Interviewer: The target is a cyclic nucleotide-binding domain-containing protein from Fusobacterium.

Target sequence: MKEIITIDETLKKKIAVFGALTRDEITELLGYMERREYQAGEKIFLQNSSPENIYIVETGEVDFIYNGKKENYLLKKYTVGDCFGEIALLGIISNFGDCIAKDKISLLQLSKFSFHKLSKENNKLFTKLLFNITREICRYNYNLTNNFIEKLEKNIV

Starting minibinder: SKEKLSEDQLEFLKNLFDYNVSTFFSVFYMLYPDKSPEEIKKIVKKYFDDYVKKVVPKLEKKLGKEVADSFKKVYNDDRIDKVEKKVKKFFINN

Predicted complex (target, then binder):
């Protein structure tokens, strides 16, 4: 039916949204997820598209780019253990920018349907995951604005 | 001297604010199902008020008063209320 996803202890420690989860809880959570590879330059999702997944970087890097009318803004680079796509999916709004594979990458993906399934089947685990994601969102909002301010200071598009 | 935000930069800032506010409401509704919409709105407004208080002085120092004032105009209670209405429909059926 589904492949069993396993990850090593080094990766587990890098995934902030898995913080404070037990080994058994991580194993269960991974059962709701799928692994997918992307080639360099492949678009994971586009600005203004509908959100479909929460993503975690297993290997490689992802660029997050907001495309304005005249200016593009590299908002963040996601690296191993980073979570992305969660904001639009949780916010029930369109993706804010493009996420593009910088190199060959592997992602762990939690679809919006599996996310809702988890909430019904194991609400305690869902709530722990949601709290961890919320903490990361608070940090993200601060970093995104700072990156924007930095570009204004340097007059870099 | 510096600067005012271009139309493109101002639009980016407005979209970023609405995006973050929408997400905070959605997440807080999920985390705190027993809190009223009014309680959650107070929490979200408090967070962004505190955020603005931290950011605006830094922005004024680095980029000048006109940019800082534009930032303050984008981060306002009316925009929060608009976003809250949209999110509330999906979670609370109000």
């Amino acid at each position: 039916m589904k492949e069993i996803i396993t990850i090593d202890e080094t990766l587990k420690k890098k995934i902030a949204v898995f913080g404070a989860l037990t080994r058994d809880e991580i194993t269960e959570l991974l059962g709701y997820m799928e692994r997918r590879e992307y080639q360099a330059g492949e678009k994971i999702f586009l600005q203004n598209s509908s959100p479909e997944n929460i993503y975690i970087v297993e290997t490689g890097e992802v660029d997050f780019i907001y495309n304005g009318k005249k200016e593009n803004y590299l908002l963040k680079k996601y690296t191993v253990g980073d979570c992305f796509g969660e904001i639009a999916l949780l916010g029930i709004i369109s993706n804010f920018g493009d996420c593009i594979a910088k190199d060959k990458i592997s992602l762990l993906q939690l679809s919006k349907f599996s996310f809702h399934k988890l909430s019904k089947e194991n609400n305690k685990l869902f709530t722990k995951l949601l709290f961890n994601i919320t903490r990361e969102i608070c940090r993200y909002n601060y970093n995104l604005t700072n990156n924007f301010i930095e570009k204004l200071e340097k007059n870099i598009v | 001297s510096k600067e005012k935000l271009s139309e493109d930069q101002l639009e980016f800032l407005k979209n970023l604010f609405d995006y973050n506010v929408s997400t905070f409401f959605s997440v807080f509704y999920m985390l705190y199902p027993d809190k009223s919409p009014e309680e959650i709105k107070k929490i979200v407004k408090k967070y962004f008020d505190d955020y603005v208080k931290k950011v605006v002085p830094k922005l004024e120092k680095k980029l000048g008063k006109e940019v800082a004032d534009s930032f303050k105009k984008v981060y306002n209670d009316d925009r929060i209320d608009k976003v809250e209405k949209k999110v509330k429909k999906f979670f609370i059926n109000n």

Designer: All structures and binding effects here come from a prediction model, not from laboratory measurements.

Interviewer: The first mutant is K2T, at a binder loop residue with no steady hold on the target. What happens?

Designer: Predicted binding stays about the same. Threonine makes no lasting contact either, so the target probably has little to sense here.

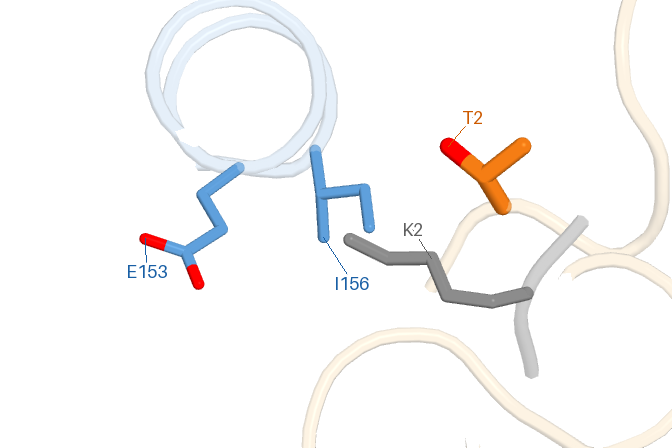
K2T with the target's E153 and I156; in close-ups, the old side chain is gray, the new one orange and target residues blue. Throughout, dashed lines are the polar contacts of just the one model drawn; some don't hold up in repeat predictions, and the text doesn't count them.

Interviewer: Next is D8E+V27M+Y51F. In helix 1, D8 hydrogen-bonds to the target's K69–E71 loop backbone, and V27 touches its L90 and T134. Y51, in helix 2, lies against the target's Y142 and hydrogen-bonds to its T145.

Designer: The modelled interaction hardly changes. E8 keeps the backbone bonds but sits near the target's like-charged E71, and M27 also reaches its I137. F51 retains the packing without the hydroxyl's bond. Small gains and losses may cancel.

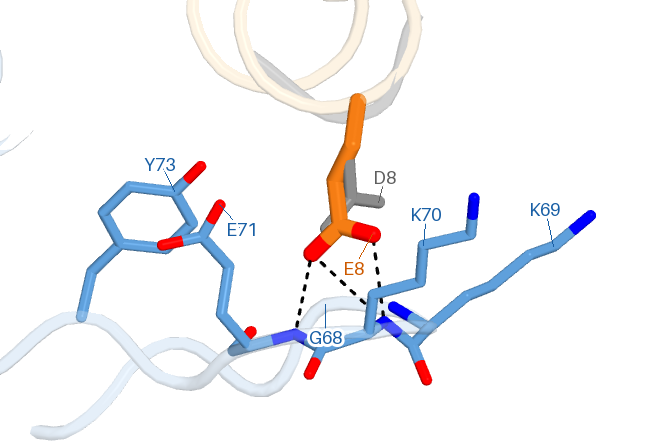
D8E beside the target's G68, K69, K70, E71 and Y73.

Interviewer: What about F12Y+L63M+F91V? F12 nestles among the target's Y66, L75, F96 and F148, L63 in helix 2 meets its L152 and E153, and F91 in helix 4 touches its I92.

Designer: This mutant is about as likely to bind, by the model. Y12 adds the target's Y73 and M63 its I156, while V91 loses contact. Keeping an aromatic ring at 12 probably preserves the fit in that hydrophobic patch.

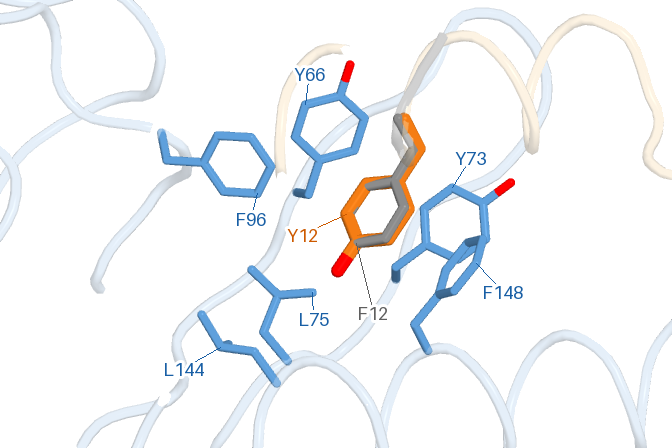
F12Y among the target's Y66, Y73, L75, F96, L144 and F148.

Interviewer: L13R puts a charge on a helix 1 position that rests against the target's F148.

Designer: No real change in binding is predicted. Arginine finds no steady partner, which suggests the leucine's contact contributes little.

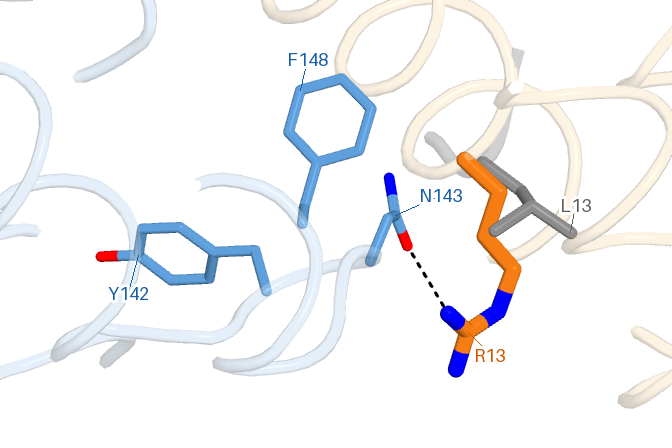
L13R with the target's Y142, N143 and F148.

Interviewer: And S22A+Y51M+L63G? S22 in helix 1 hydrogen-bonds to the target's G91 backbone, Y51 sits on its Y142 and T145, and L63 on its L152 and E153.

Designer: Expected binding holds roughly level. Yet A22 only grazes the target's G91, G63 only brushes its I156, and M51 has no stable contact. The contacts don't explain this tolerance.

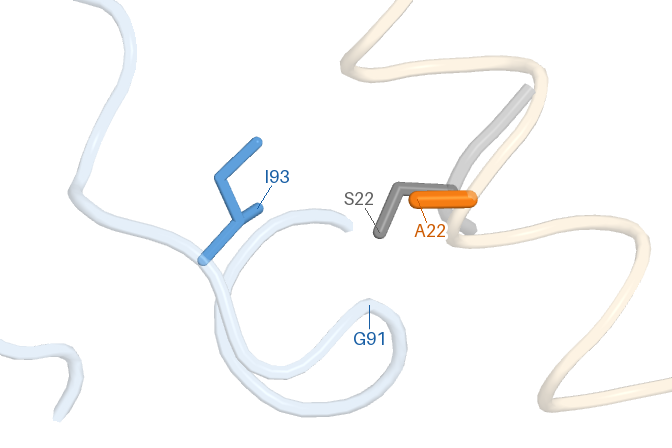
S22A near the target's G91 and I93.

Interviewer: D8E+L59I+F71H revisits the aspartate at the target's K69–E71 loop. L59 in helix 2 touches the target's I149, and F71 in helix 3 its T145.

Designer: The modelled interaction is essentially unchanged. E8 bonds to the target's Y73 in place of its E71 backbone, I59 keeps its I149 contact, and H71 makes no steady contact. The first two substitutions conserve their chemistry, which may be enough.

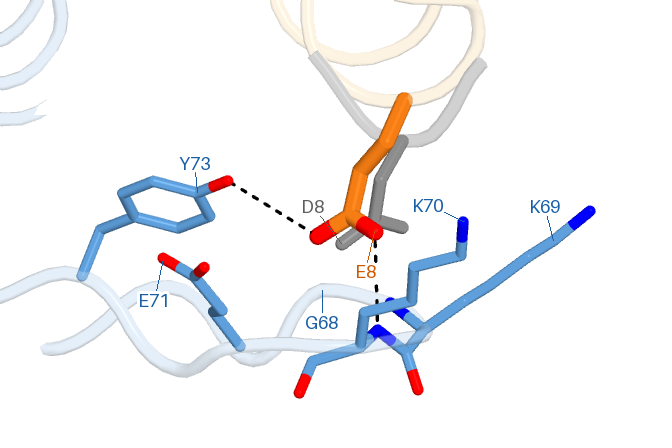
D8E with the target's G68–E71 loop and Y73.

Interviewer: Now Y19H. This helix 1 tyrosine lies against the target's I87, A88, I93 and F96, with a hydrogen bond to the A88 backbone.

Designer: It is predicted to improve binding and becomes the best design so far. H19 stays on the target's I93 and F96 but bonds to its S94 backbone instead. A smaller polar ring may suit this loop better. Elsewhere, the binder's E3 reaches the target's I156, Y47 bonds to its N141, and V55 meets its T145.

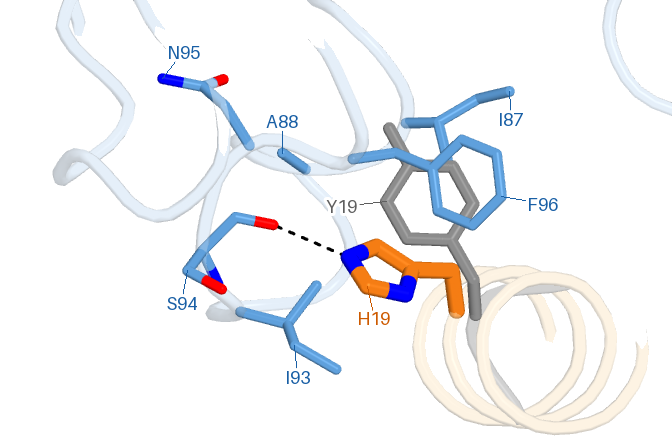
Y19H with the target's I87, A88 and I93–F96.

Interviewer: On that design, Y51H replaces the tyrosine that covers the target's N141, Y142 and T145 and bonds to T145.

Designer: The model finds binding about equally likely. H51 still touches the target's Y142 and T145, without the hydrogen bond. As with phenylalanine and methionine here, that bond appears dispensable.

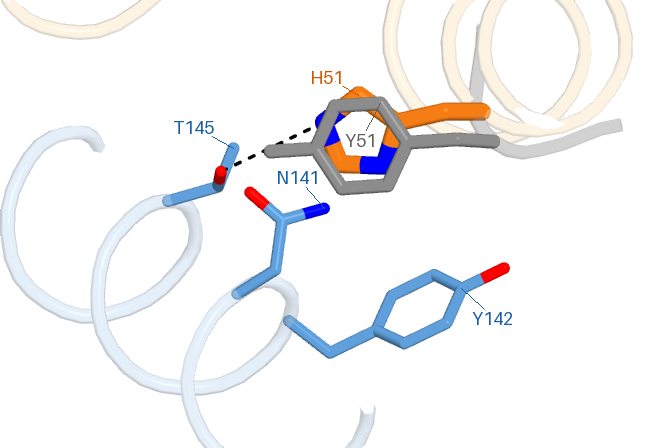
Y51H against the target's N141, Y142 and T145.

Interviewer: How does E3M fare? E3 is in the binder's opening loop, touching the target's I156.

Designer: Predicted binding remains much as it is. Methionine reaches both L152 and I156 on the target, but the binder's L5 leaves L152, so one hydrophobic contact may simply replace another.

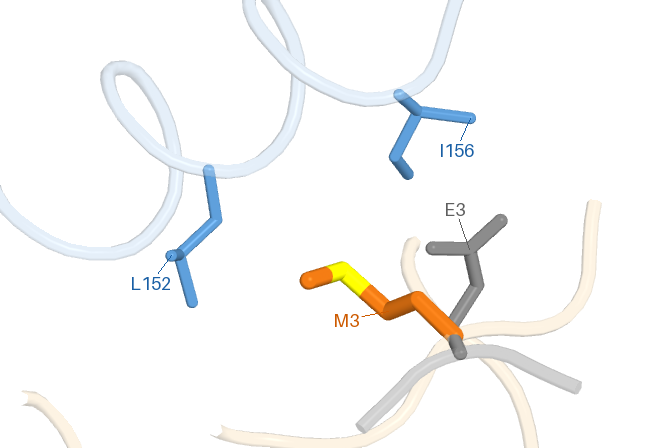
E3M beside the target's L152 and I156.

Interviewer: Then comes D8W+S26W+K62H. D8 bonds to the target's K69–E71 backbone, S26 in helix 1 to its L90 backbone, and K62 in helix 2 forms a salt bridge with its E153.

Designer: This is expected to be a far weaker binder. The model cannot place it confidently, so there are no new contacts to trust. Tryptophans may crowd sites where small polar groups meet backbone, and largely neutral histidine is a poor salt-bridge partner. No single substitution can be blamed.

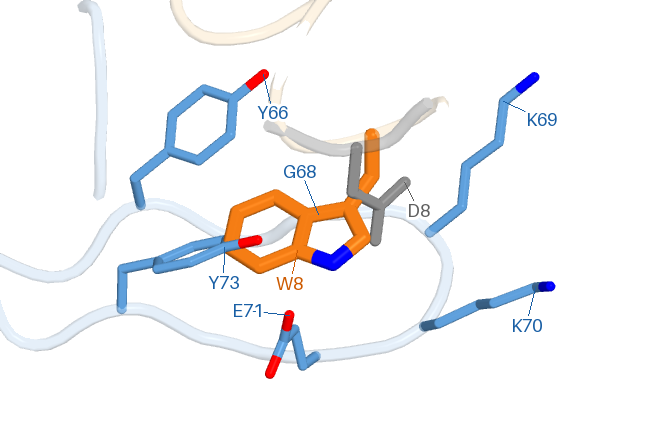
D8W, overlaid on the earlier design's pose, with the target's Y66, G68–E71 and Y73.

Interviewer: L13F returns to the leucine beside the target's F148.

Designer: The modelled interaction gets stronger, making this the best design so far. F13 touches the same target residue, while the binder's E3 and L5 lose their contacts. Ring-to-ring packing might add something that neither leucine nor arginine offers, though the contacts alone don't show why.

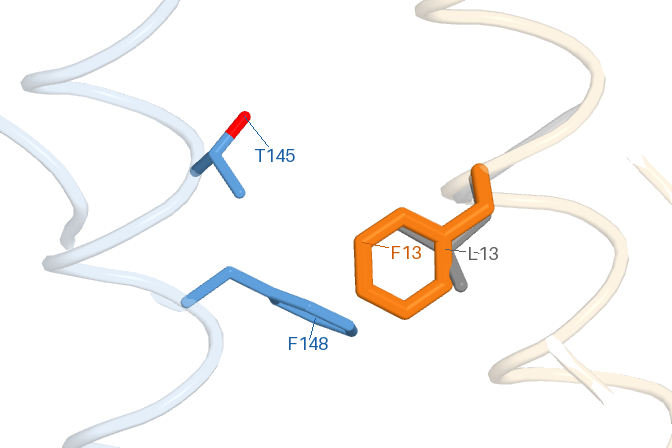
L13F with the target's T145 and F148.

Interviewer: With F13 carried forward, L16A shortens a helix 1 side chain lying on the target's F96.

Designer: That is predicted to impair binding. Alanine still touches the target's F96, but a methyl group probably fills the space less well. The binder's T23 also loses the target's G91, and Y51 its packing against T145.

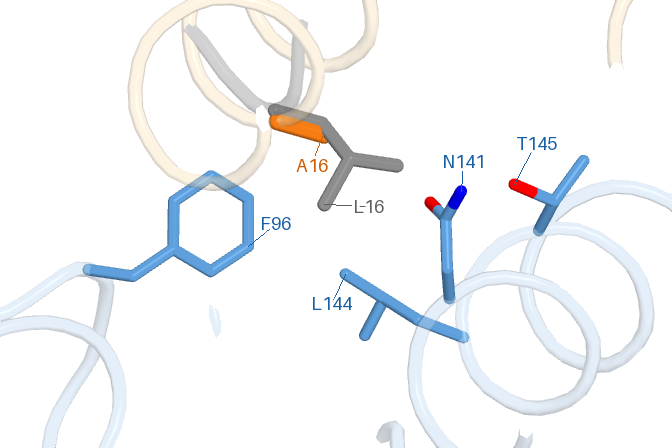
L16A with the target's F96, N141, L144 and T145.

Interviewer: What of E3M+T23A+V27S? E3 now has no steady contact. In helix 1, T23 touches the target's I87 and G91 and bonds to the I87 backbone, while V27 meets its L90, L130 and T134.

Designer: The mutant is more likely to bind, by the model, and is now the best design so far. M3 touches the target's I156, A23 rests on its I87, and S27 hydrogen-bonds to its T134. The binder's F28 and M30 also gain the target's T134 and F126, respectively. Smaller side chains may let the helix settle closer. E3M alone made little difference earlier, which points toward the other two, but neither is isolated.

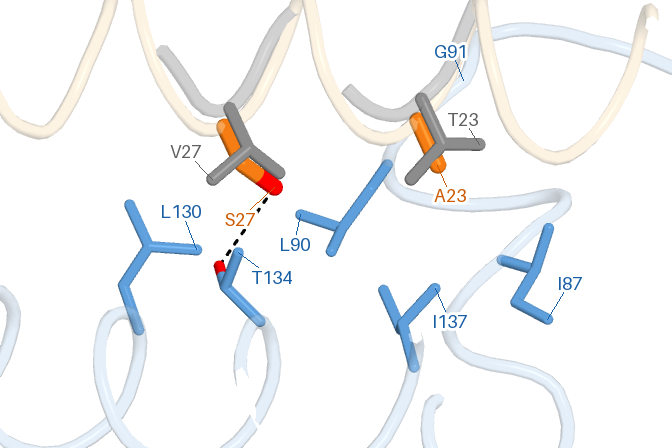
T23A and V27S with the target's I87, L90, G91, L130, T134 and I137.

Interviewer: Building on all three, Q9H alters a helix 1 residue against the target's F148 and L152.

Designer: Expected binding is about the same. Histidine keeps those neighbours and bonds to the target's Y73, but an exposed hydrogen bond may gain little over bonding to water.

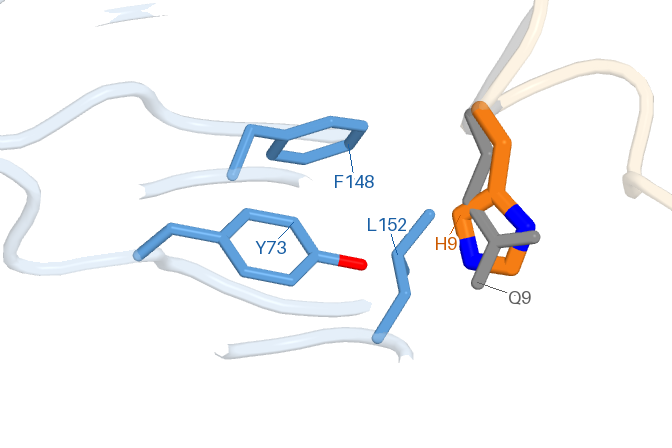
Q9H with the target's Y73, F148 and L152.

Interviewer: S6N changes a binder loop residue that makes no lasting target contact.

Designer: The modelled interaction holds steady. Asparagine also stays clear of the target, as one might expect when exchanging small polar residues outside the interface.

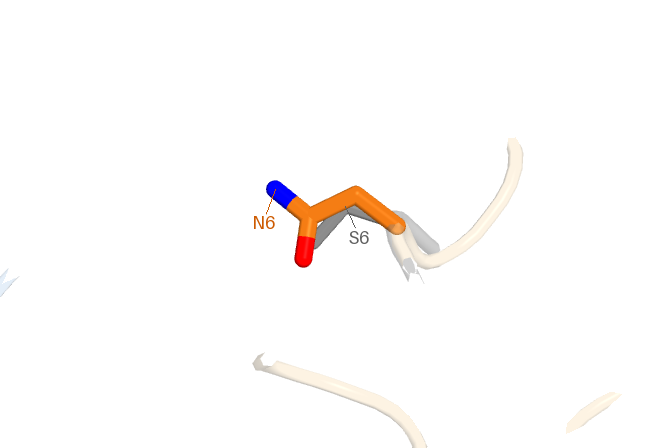
S6N, with no target residue close enough to draw.

Interviewer: Consider Q9H+S22A+K58E. Q9 touches the target's F148 and L152, S22 bonds to its G91 backbone, and K58 in helix 2 bonds to its N146.

Designer: The prediction is for little change in binding. H9 keeps its packing, this time without the bond to the target's Y73, and A22 touches its G91 without bonding. E58 loses contact, and the binder's K62 loses its salt bridge. These polar links seem expendable, or are offset by new packing from the binder's L16, V55 and L63.

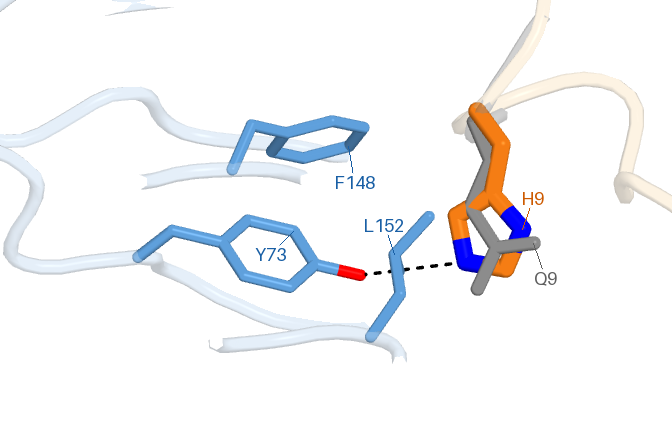
Q9H near the target's Y73, F148 and L152.

Interviewer: And F12W+H19F+S27L? F12 occupies the target's patch around F96 and F148, H19 bonds to its S94 backbone, and S27 to its T134.

Designer: The modelled interaction gets much weaker. W12 adds the target's L144, F19 returns to its I87 and A88 much like the original tyrosine, and L27 touches its L90 and T134. The hydrogen bonds from 19 and 27 vanish, as does the one from the binder's S22. Lost bonds and added bulk may both hurt, though methionine at 27 was tolerated earlier and the causes cannot be separated.

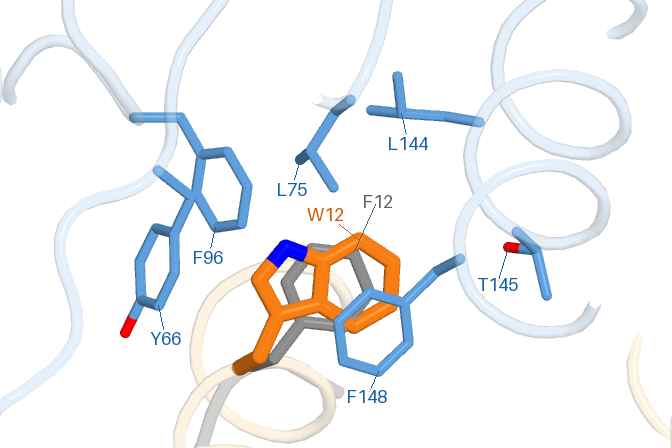
F12W among the target's Y66, L75, F96, L144, T145 and F148.

Interviewer: K58E by itself reverses the charge of the lysine bonded to the target's N146.

Designer: By the model, binding is about as likely as before. Glutamate makes no steady contact, so the lysine's bond probably adds little.

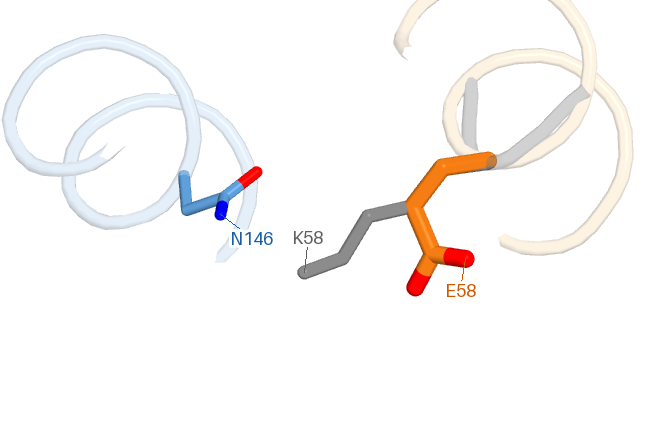
K58E with the target's N146.

Interviewer: Which design is best overall?

Designer: The one carrying E3M+L13F+Y19H+T23A+V27S. It is expected to be a far stronger binder than the start, with a confidently predicted interface.

Its sequence is: SKMKLSEDQLEFFKNLFDHNVSAFFSSFYMLYPDKSPEEIKKIVKKYFDDYVKKVVPKLEKKLGKEVADSFKKVYNDDRIDKVEKKVKKFFINN

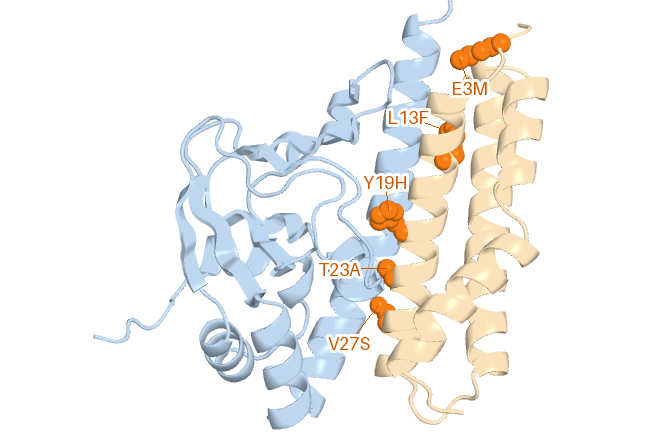
The final complex, with the target pale blue, the binder pale orange and side chains that differ from the start as orange spheres.

Interviewer: What does this target want from a binder?

Designer: The predictions favor an interface carried mainly by helix 1. Around the target's F96 and F148, they favor aromatic rings at binder positions 12 and 13 and a leucine-sized hydrophobe at 16. At 19 they prefer histidine, bonding to the target's S94 backbone. Small residues at 23 and 27 do well in combination, with serine at 27 bonding to the target's T134.

The best design also keeps an acidic residue at 8 and serine at 26 against target backbone. Its N15 and N20 bond to the target's Y66 and N141, and F24, M30 and L31 cover the target's F126–C138 stretch, though those five are never varied. Helix 2 is more forgiving, particularly at 51, 58 and 63.

The predictions argue against shrinking 16 to alanine, combining tryptophans at 8 and 26 with the loss of K62, or putting larger hydrophobes at 12, 19 and 27 together.